The target is a DegV family protein from a viral metagenome.

Target sequence: MPIILISVDSANKNLSEFDKMGDVVVDVVLESTDVRSKAIGDFLSTKMLLKTRLSLDRLDERGVDESEIDAGIRMQAAVNMLRKLNIQNAMIISHHSVFNSWNKGVIKDEWDIIGMT

Starting minibinder sequence: MEFLDFLADEEDPEVLALKLQLYLQELEEAGVEISPEDYEEMKERASRFASARGYTIEFSDDFVATIKKI

Co-folded model of the target and the binder:
């Protein structure tokens, strides 16, 4: 099952990359509580169908005193929630610090697609 | 209703919130209206479930929920 990862920390957002997503339907969007995550979710909803959006603090930027292990565990918990509910098409809007804690180098552009296994 | 069935399963508050959102989305797609009273009851029950487990749930006008751990 594919998961689209969107980082709010990406230096460049390329609107043409979002246009490539065209007819993509996203069943569930999980987003951090950061205002930038909400803004990205709102923007993408004008470009594609985002059926259901949920805001979770477990996706918030890695804490000042938070280990990479702990940040990775809470990111994995969000992925596990999607897997538990058998979500077909999902998007997670979060931060480089969270994504890299979970899987180093997993996101290289403002978005990426990974499989859930 | 389906939502009450989700509560009976003793789910994680984040999972419960997602199940509620999916249920509401299904009703909207089917053109089924929910009475304001039923909607308020669903929100109240979800909030109590979450509070008992150390979470807060905030609901927006667009059926978007925000879940935070206390």
């Amino acid at each position: 099952m594919p998961i689209i990862l969107i980082s709010v920390d990406s230096a460049n957002k390329n609107l043409s990359e979002f246009d490539k997503m065209g007819d993509v339907v996203v069943d569930v969007v999980l987003e951090s509580t950061d205002v930038r995550s909400k803004a990205i979710g709102d923007f993408l909803s004008t470009k594609m169908l985002l059926k259901t959006r949920l805001s979770l603090d477990r996706l918030d930027e890695r804490g000042v005193d938070e280990s990479e292990i702990d940040a990775g565990i809470r990111m994995q918990a969000a992925v596990n929630m999607l897997r538990k509910l058998n979500i077909q098409n999902a998007m997670i809007i979060s931060h480089h610090s969270v994504f890299n804690s979970w899987n180093k180098g997993v996101i290289k552009d403002e978005w990426d697609i990974i499989g859930m296994t | 209703m389906e939502f009450l069935d989700f509560l009976a399963d003793e789910e994680d508050p984040e999972v419960l919130a997602l199940k509620l959102q999916l249920y509401l989305q299904e009703l909207e797609e089917a053109g089924v209206e929910i009475s304001p009273e039923d909607y308020e009851e669903m929100k109240e029950r979800a909030s109590r479930f979450a509070s008992a487990r150390g979470y807060t749930i905030e609901f927006s006008d667009d059926f978007v929920a925000t879940i935070k751990k206390i």

All structures and binding effects described here are computed predictions, not laboratory measurements.

E41D/F63T/K69R: predicted binding improves over the starting design. Binder R69 keeps the backbone hydrogen bond that lysine makes to target D57. Loop residue T63 grazes target R53, where phenylalanine has no lasting contact, and position 41 in helix 3 stays off the interface. Binder A17 also settles against target L54. No single replacement can take the credit, and all three enter the baseline, the best design so far, on which each new variant is built.

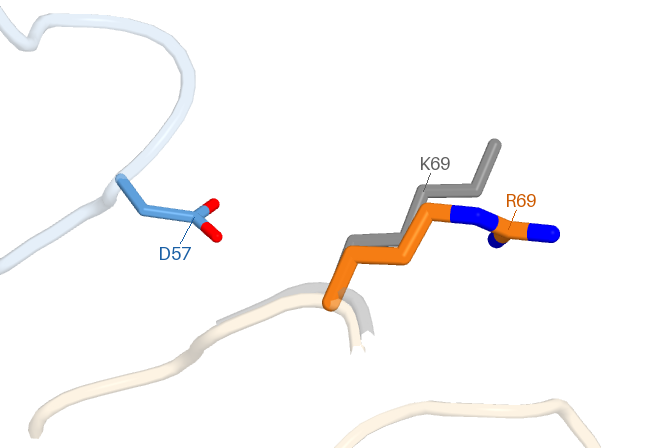
K69R beside target D57, with the old side chain in gray, the new one in orange and the target in blue. The close-ups each come from a single predicted structure, whose polar contacts are dashed; the description keeps to bonds found in a majority of the models.

The replacement I57L tightens the binder's predicted hold and joins the baseline. Neither side chain at this strand 1 position engages the target. Elsewhere, binder Q21 gains a hydrogen bond to the backbone of target R53, while binder E14 and I67 leave target L56 and L54, respectively. The benefit may be indirect, since these contacts do not clearly explain it.

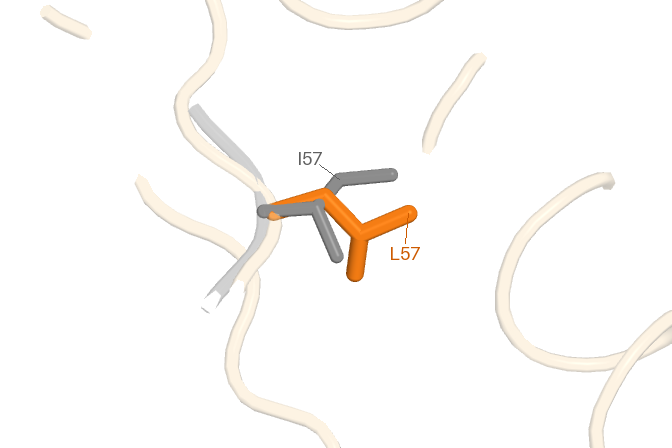
I57L, with no target residue near enough to draw.

Relative to the baseline, Y55L makes the modelled interaction far weaker and is discarded. The strand 1 tyrosine only brushes target R58, and leucine loses even that. Binder A17 comes off target L54, and binder D62 loses its salt bridge to target K38. Perhaps the aromatic ring supports the binder's fold in a way leucine cannot.

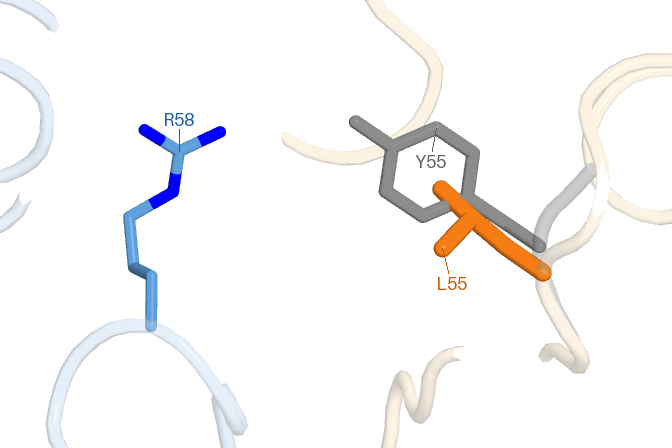
Y55L with target R58.

According to the prediction, Q21S/D62W/T66W makes the binder much worse at holding the target, so the baseline stands. In helix 2, the short S21 hardly reaches target T52 and loses glutamine's hydrogen bond. In the loop, W62 gives up the salt bridge to target K38. In strand 2, W66 adds target T33 to its contact with S55, but neighbouring I67 loses its backbone bond to target D57. Added bulk may disturb the strand pairing, though the three effects cannot be separated.

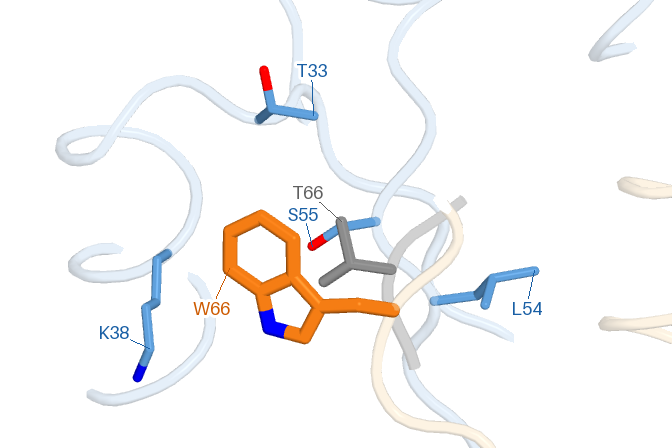
T66W with target T33, K38, L54 and S55.

With A65R/K68E/R69L, predicted binding deteriorates sharply, and the variant is dropped. In the baseline, these strand 2 residues bond through their backbones to target S55 and D57 at positions 65 and 69, while K68 lies against target T33 and D57. The variant cannot be placed reliably, so its contacts are unknown. Glutamate might repel target D57, and arginine might crowd the paired strands.

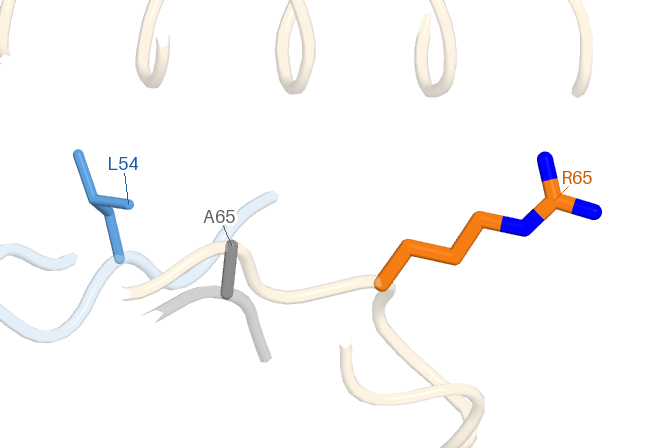
A65R laid onto the earlier design's pose, with target L54.

Introducing E14L/V15A/I67F greatly loosens the predicted hold, and none of it is kept. In helix 2, L14 lies against target L56, R58 and M81 but cannot form glutamate's salt bridge to R58. Binder A15 only skims target M81, K84 and L85, which valine covers. Binder F67 preserves the strand's backbone bonds and its contact with target L56. Lost charge pairing and thinner hydrophobic packing are plausible causes.

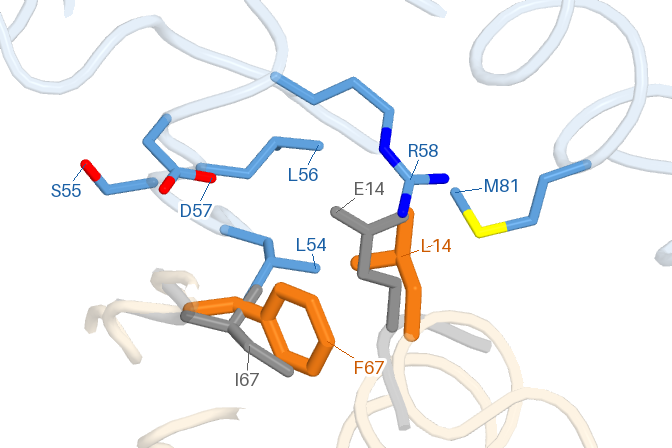
I67F and E14L with target L54, S55, L56, D57, R58 and M81.

Compared with the baseline, E14D/L18F/T66E gives a much weaker computed interaction and is set aside. No dependable bound arrangement emerges, leaving only the old contacts as clues. Aspartate may be too short to reproduce the bridge from binder E14 to target R58. Phenylalanine may overfill the space L18 occupies among target V28, M81 and L85, while E66 puts a charge where threonine meets target S55.

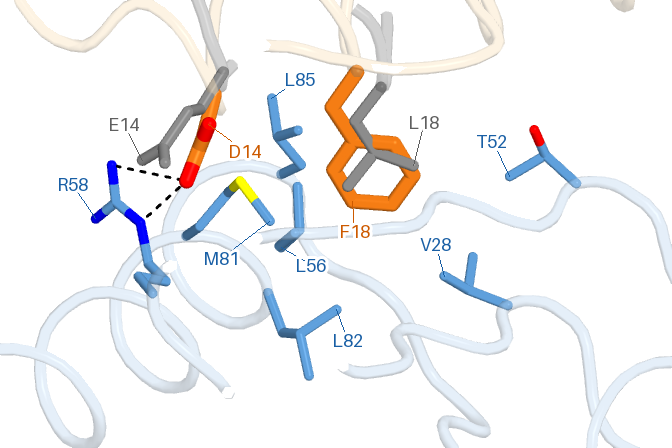
L18F and E14D with target residues including V28, R58, M81 and L85.

R53N, in the binder's helix 3, is predicted to leave it no better or worse at holding the target, and is not adopted. Neither residue makes a lasting contact. Shifts elsewhere may offset each other: binder T63 gains a backbone bond to the target's own R53, for example, while binder D62 loses its bridge to target K38.

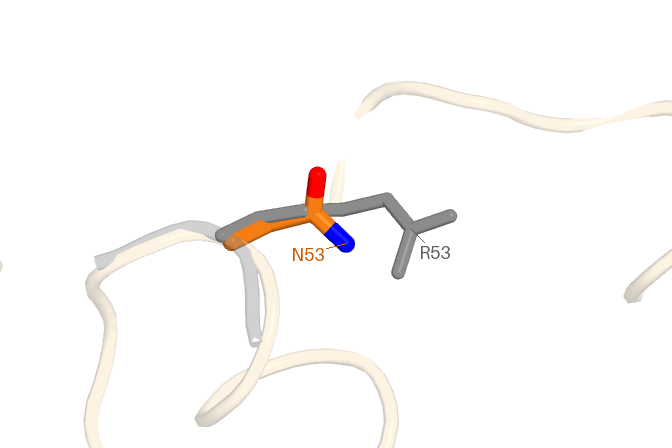
Binder R53N, with no target residue close enough to show.

V15M/K19R/V64R: predicted binding improves, and this variant becomes the baseline. In helix 2, M15 retains valine's contacts with target M81, K84 and L85, and R19 rests on target L85 as lysine does. The larger change is in strand 2, where V64 meets only target R53. Arginine there also forms a salt bridge with target E31, hydrogen-bonds to S55 and lies against K38, while binder T63 gains a backbone bond to target R53. Its reach and charged tip plausibly outweigh the nearby positive charge of that same R53, although no variant isolates its contribution.

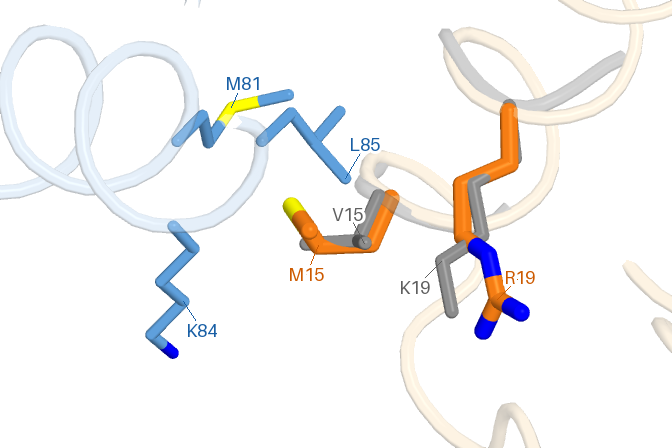
V15M and K19R with target M81, K84 and L85.

The replacements Q21L/L22V/M42L leave the modelled hold neither tighter nor looser and are not carried forward. Binder L21 loses the hydrogen bond to target R53 but keeps T52 and adds L54, so hydrophobic contact may compensate for a polar one. Position 22 stays at the fringe of target V28, T52, L85 and I87, and position 42 in helix 3 remains off the interface.

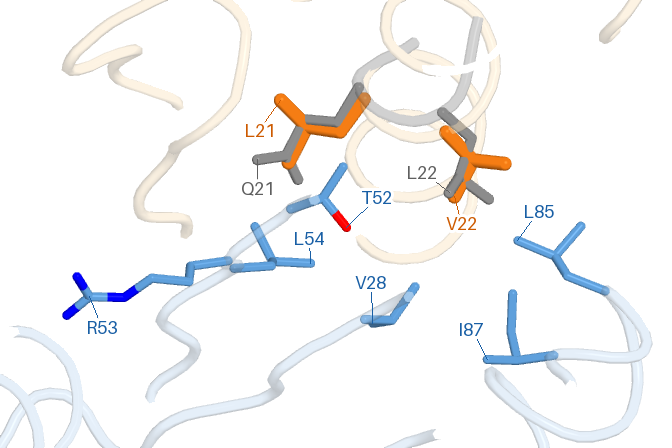
Q21L and L22V with target V28, T52, R53, L54, L85 and I87.

Against the baseline, D62N makes the predicted interaction neither stronger nor weaker, so aspartate stays. This loop residue has already lost its bridge to target K38 in the current baseline, which may be why its charge is dispensable.

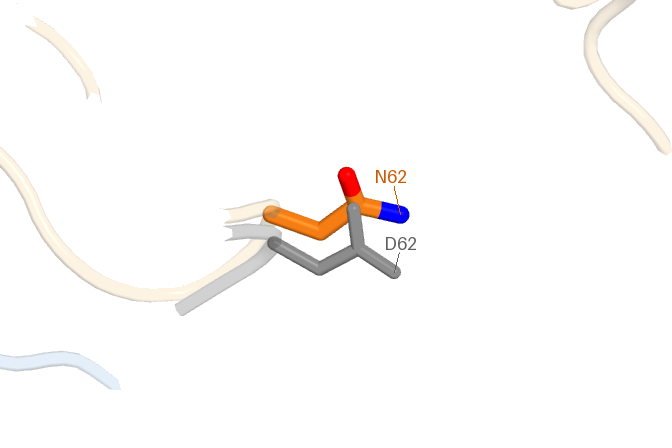
D62N, with no target residue within drawing range.

By the prediction, Q21L/L22V/K68R holds the target about as well as the baseline, which is retained. Here L21 trades glutamine's contacts with target T52 and R53 for L54, and V22 again stays peripheral. Binder R68 lies against target T33 and D57 just as lysine does, preserving a long, positive side chain beside an acidic one.

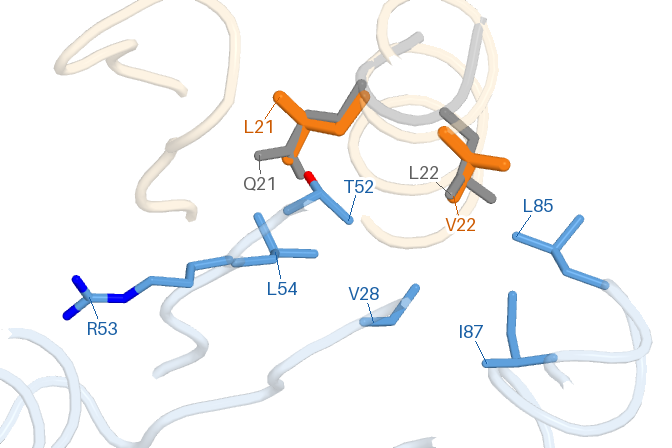
Q21L and L22V among target V28, T52, R53, L54, L85 and I87.

With L27Q, computed binding holds steady, and the baseline is unchanged. Although position 27 belongs to helix 2, neither leucine nor the polar glutamine engages the target there.

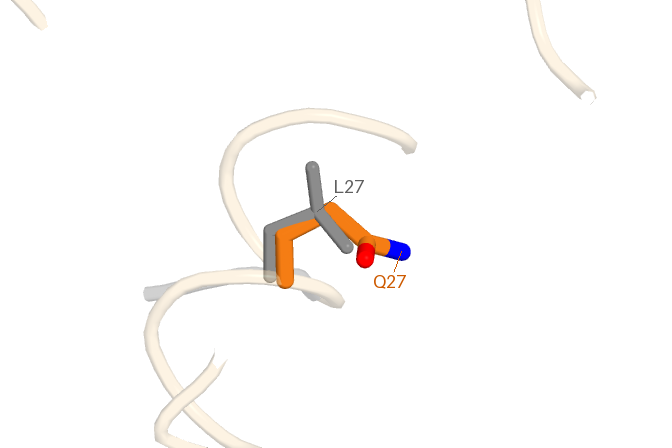
L27Q, with no target residue near enough to include.

Making L18R/T63D/A65L leaves the predicted hold far looser, with no trustworthy placement of the binder, and the variant is discarded. Arginine would bring a charge into the hydrophobic patch of target V28, M81 and L85 that L18 covers. Binder T63 and A65 pair with the target backbone at R53, and A65 also at S55, an arrangement that aspartate or the bulkier leucine could upset.

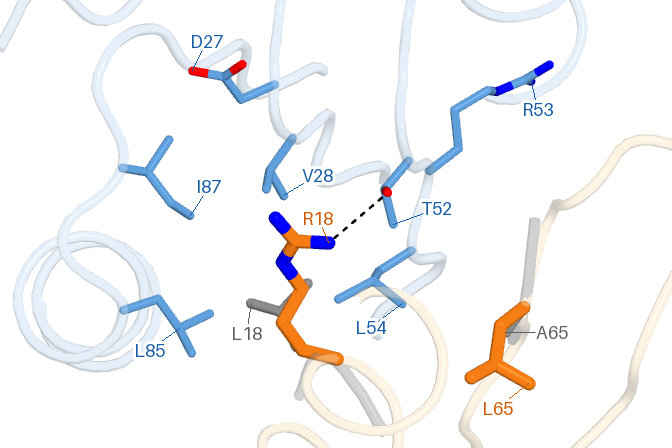
L18R and A65L with target residues including V28, R53, L54 and L85.

Relative to the baseline, R19M/Q21Y/Q25T greatly weakens the predicted interaction and is not kept. The original helix 2 residues lie on target L85, T52 and K51, respectively, but the variant's position is too uncertain to assign contacts. A tyrosine ring may fit poorly at 21, and the short, branched threonine may suit the helix less well than glutamine.

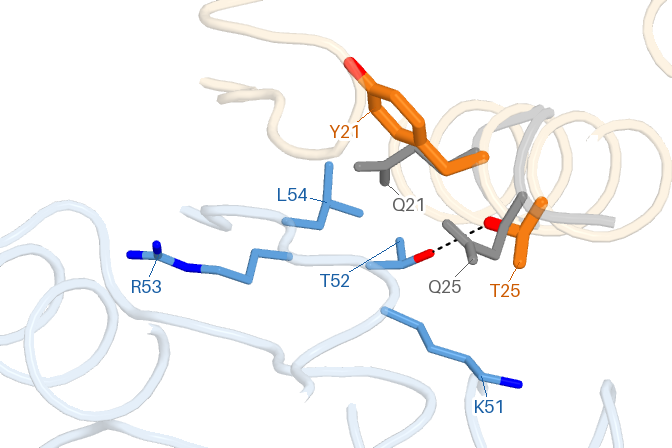
Q21Y and Q25T with target K51, T52, R53 and L54.

Y39A is expected to make the binder no better or worse at holding the target, and tyrosine stays. This helix 3 position has no persistent target contact with either side chain, consistent with the ring contributing little to the interface.

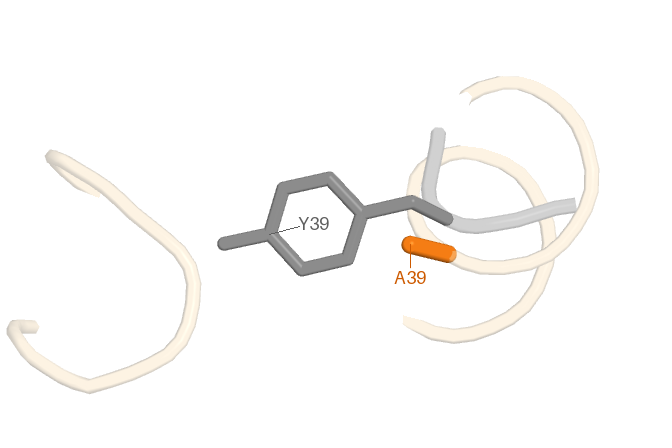
Y39A, with no target residue close enough to draw.

Q21H/Q25D/I67V: predicted binding deteriorates steeply, and the baseline stands. Binder H21 keeps target T52 but loses the hydrogen bond to R53. Binder D25 scarcely reaches target K51 despite their opposite charges. Binder V67 retains its backbone bonds and target L56 but, one carbon smaller, loses L54. Several modest losses may add up, since earlier variants tolerate losing that hydrogen bond or that L54 contact.

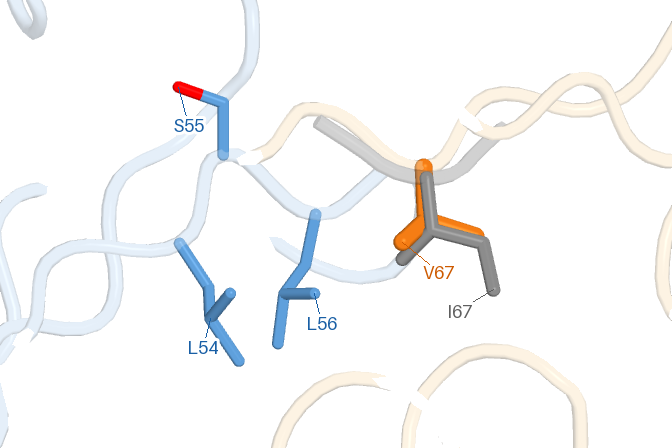
I67V with target L54, S55 and L56.

The best design overall carries V15M/K19R/E41D/I57L/F63T/V64R/K69R and is predicted to bind far better than the start, with a confidently modelled interface.

Final sequence: MEFLDFLADEEDPEMLALRLQLYLQELEEAGVEISPEDYEDMKERASRFASARGYTLEFSDDTRATIKRI

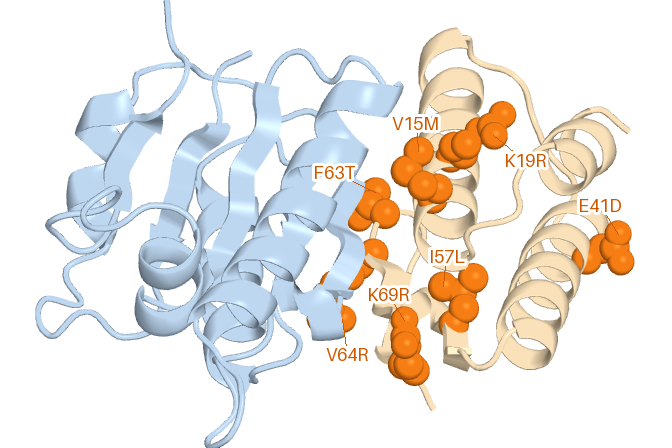
The final complex, with the target in pale blue, the binder in pale orange and side chains that differ from the start as orange spheres.

The predictions favor a binder that grips this target with both a strand and a helix. Binder residues 63, 65, 67 and 69 make backbone hydrogen bonds along target R53, S55 and D57. The favored side chains along this stretch are a small alanine at 65, threonine at 66, isoleucine at 67 against target L54 and L56, and lysine or arginine at 68. Arginine at 64 extends the interface to target E31.

On helix 2, the predictions favor hydrophobic M15 and L18 over target V28, M81 and L85, with a long side chain at 19. Binder E14 and E29 pair with target R58 and K51, while glutamines at 21 and 25 cover target T52 and K51. Leucine is also tolerated at 21 in the combinations tried.

The predictions argue against charge or extra bulk at 18, large residues at 65 and 66, an acid at 68, and shorter side chains at 14, 15 and 25, though each warning comes from combined replacements. Single replacements show that positions with little or no target contact can matter too: the predictions favor keeping tyrosine at 55 and using leucine at 57.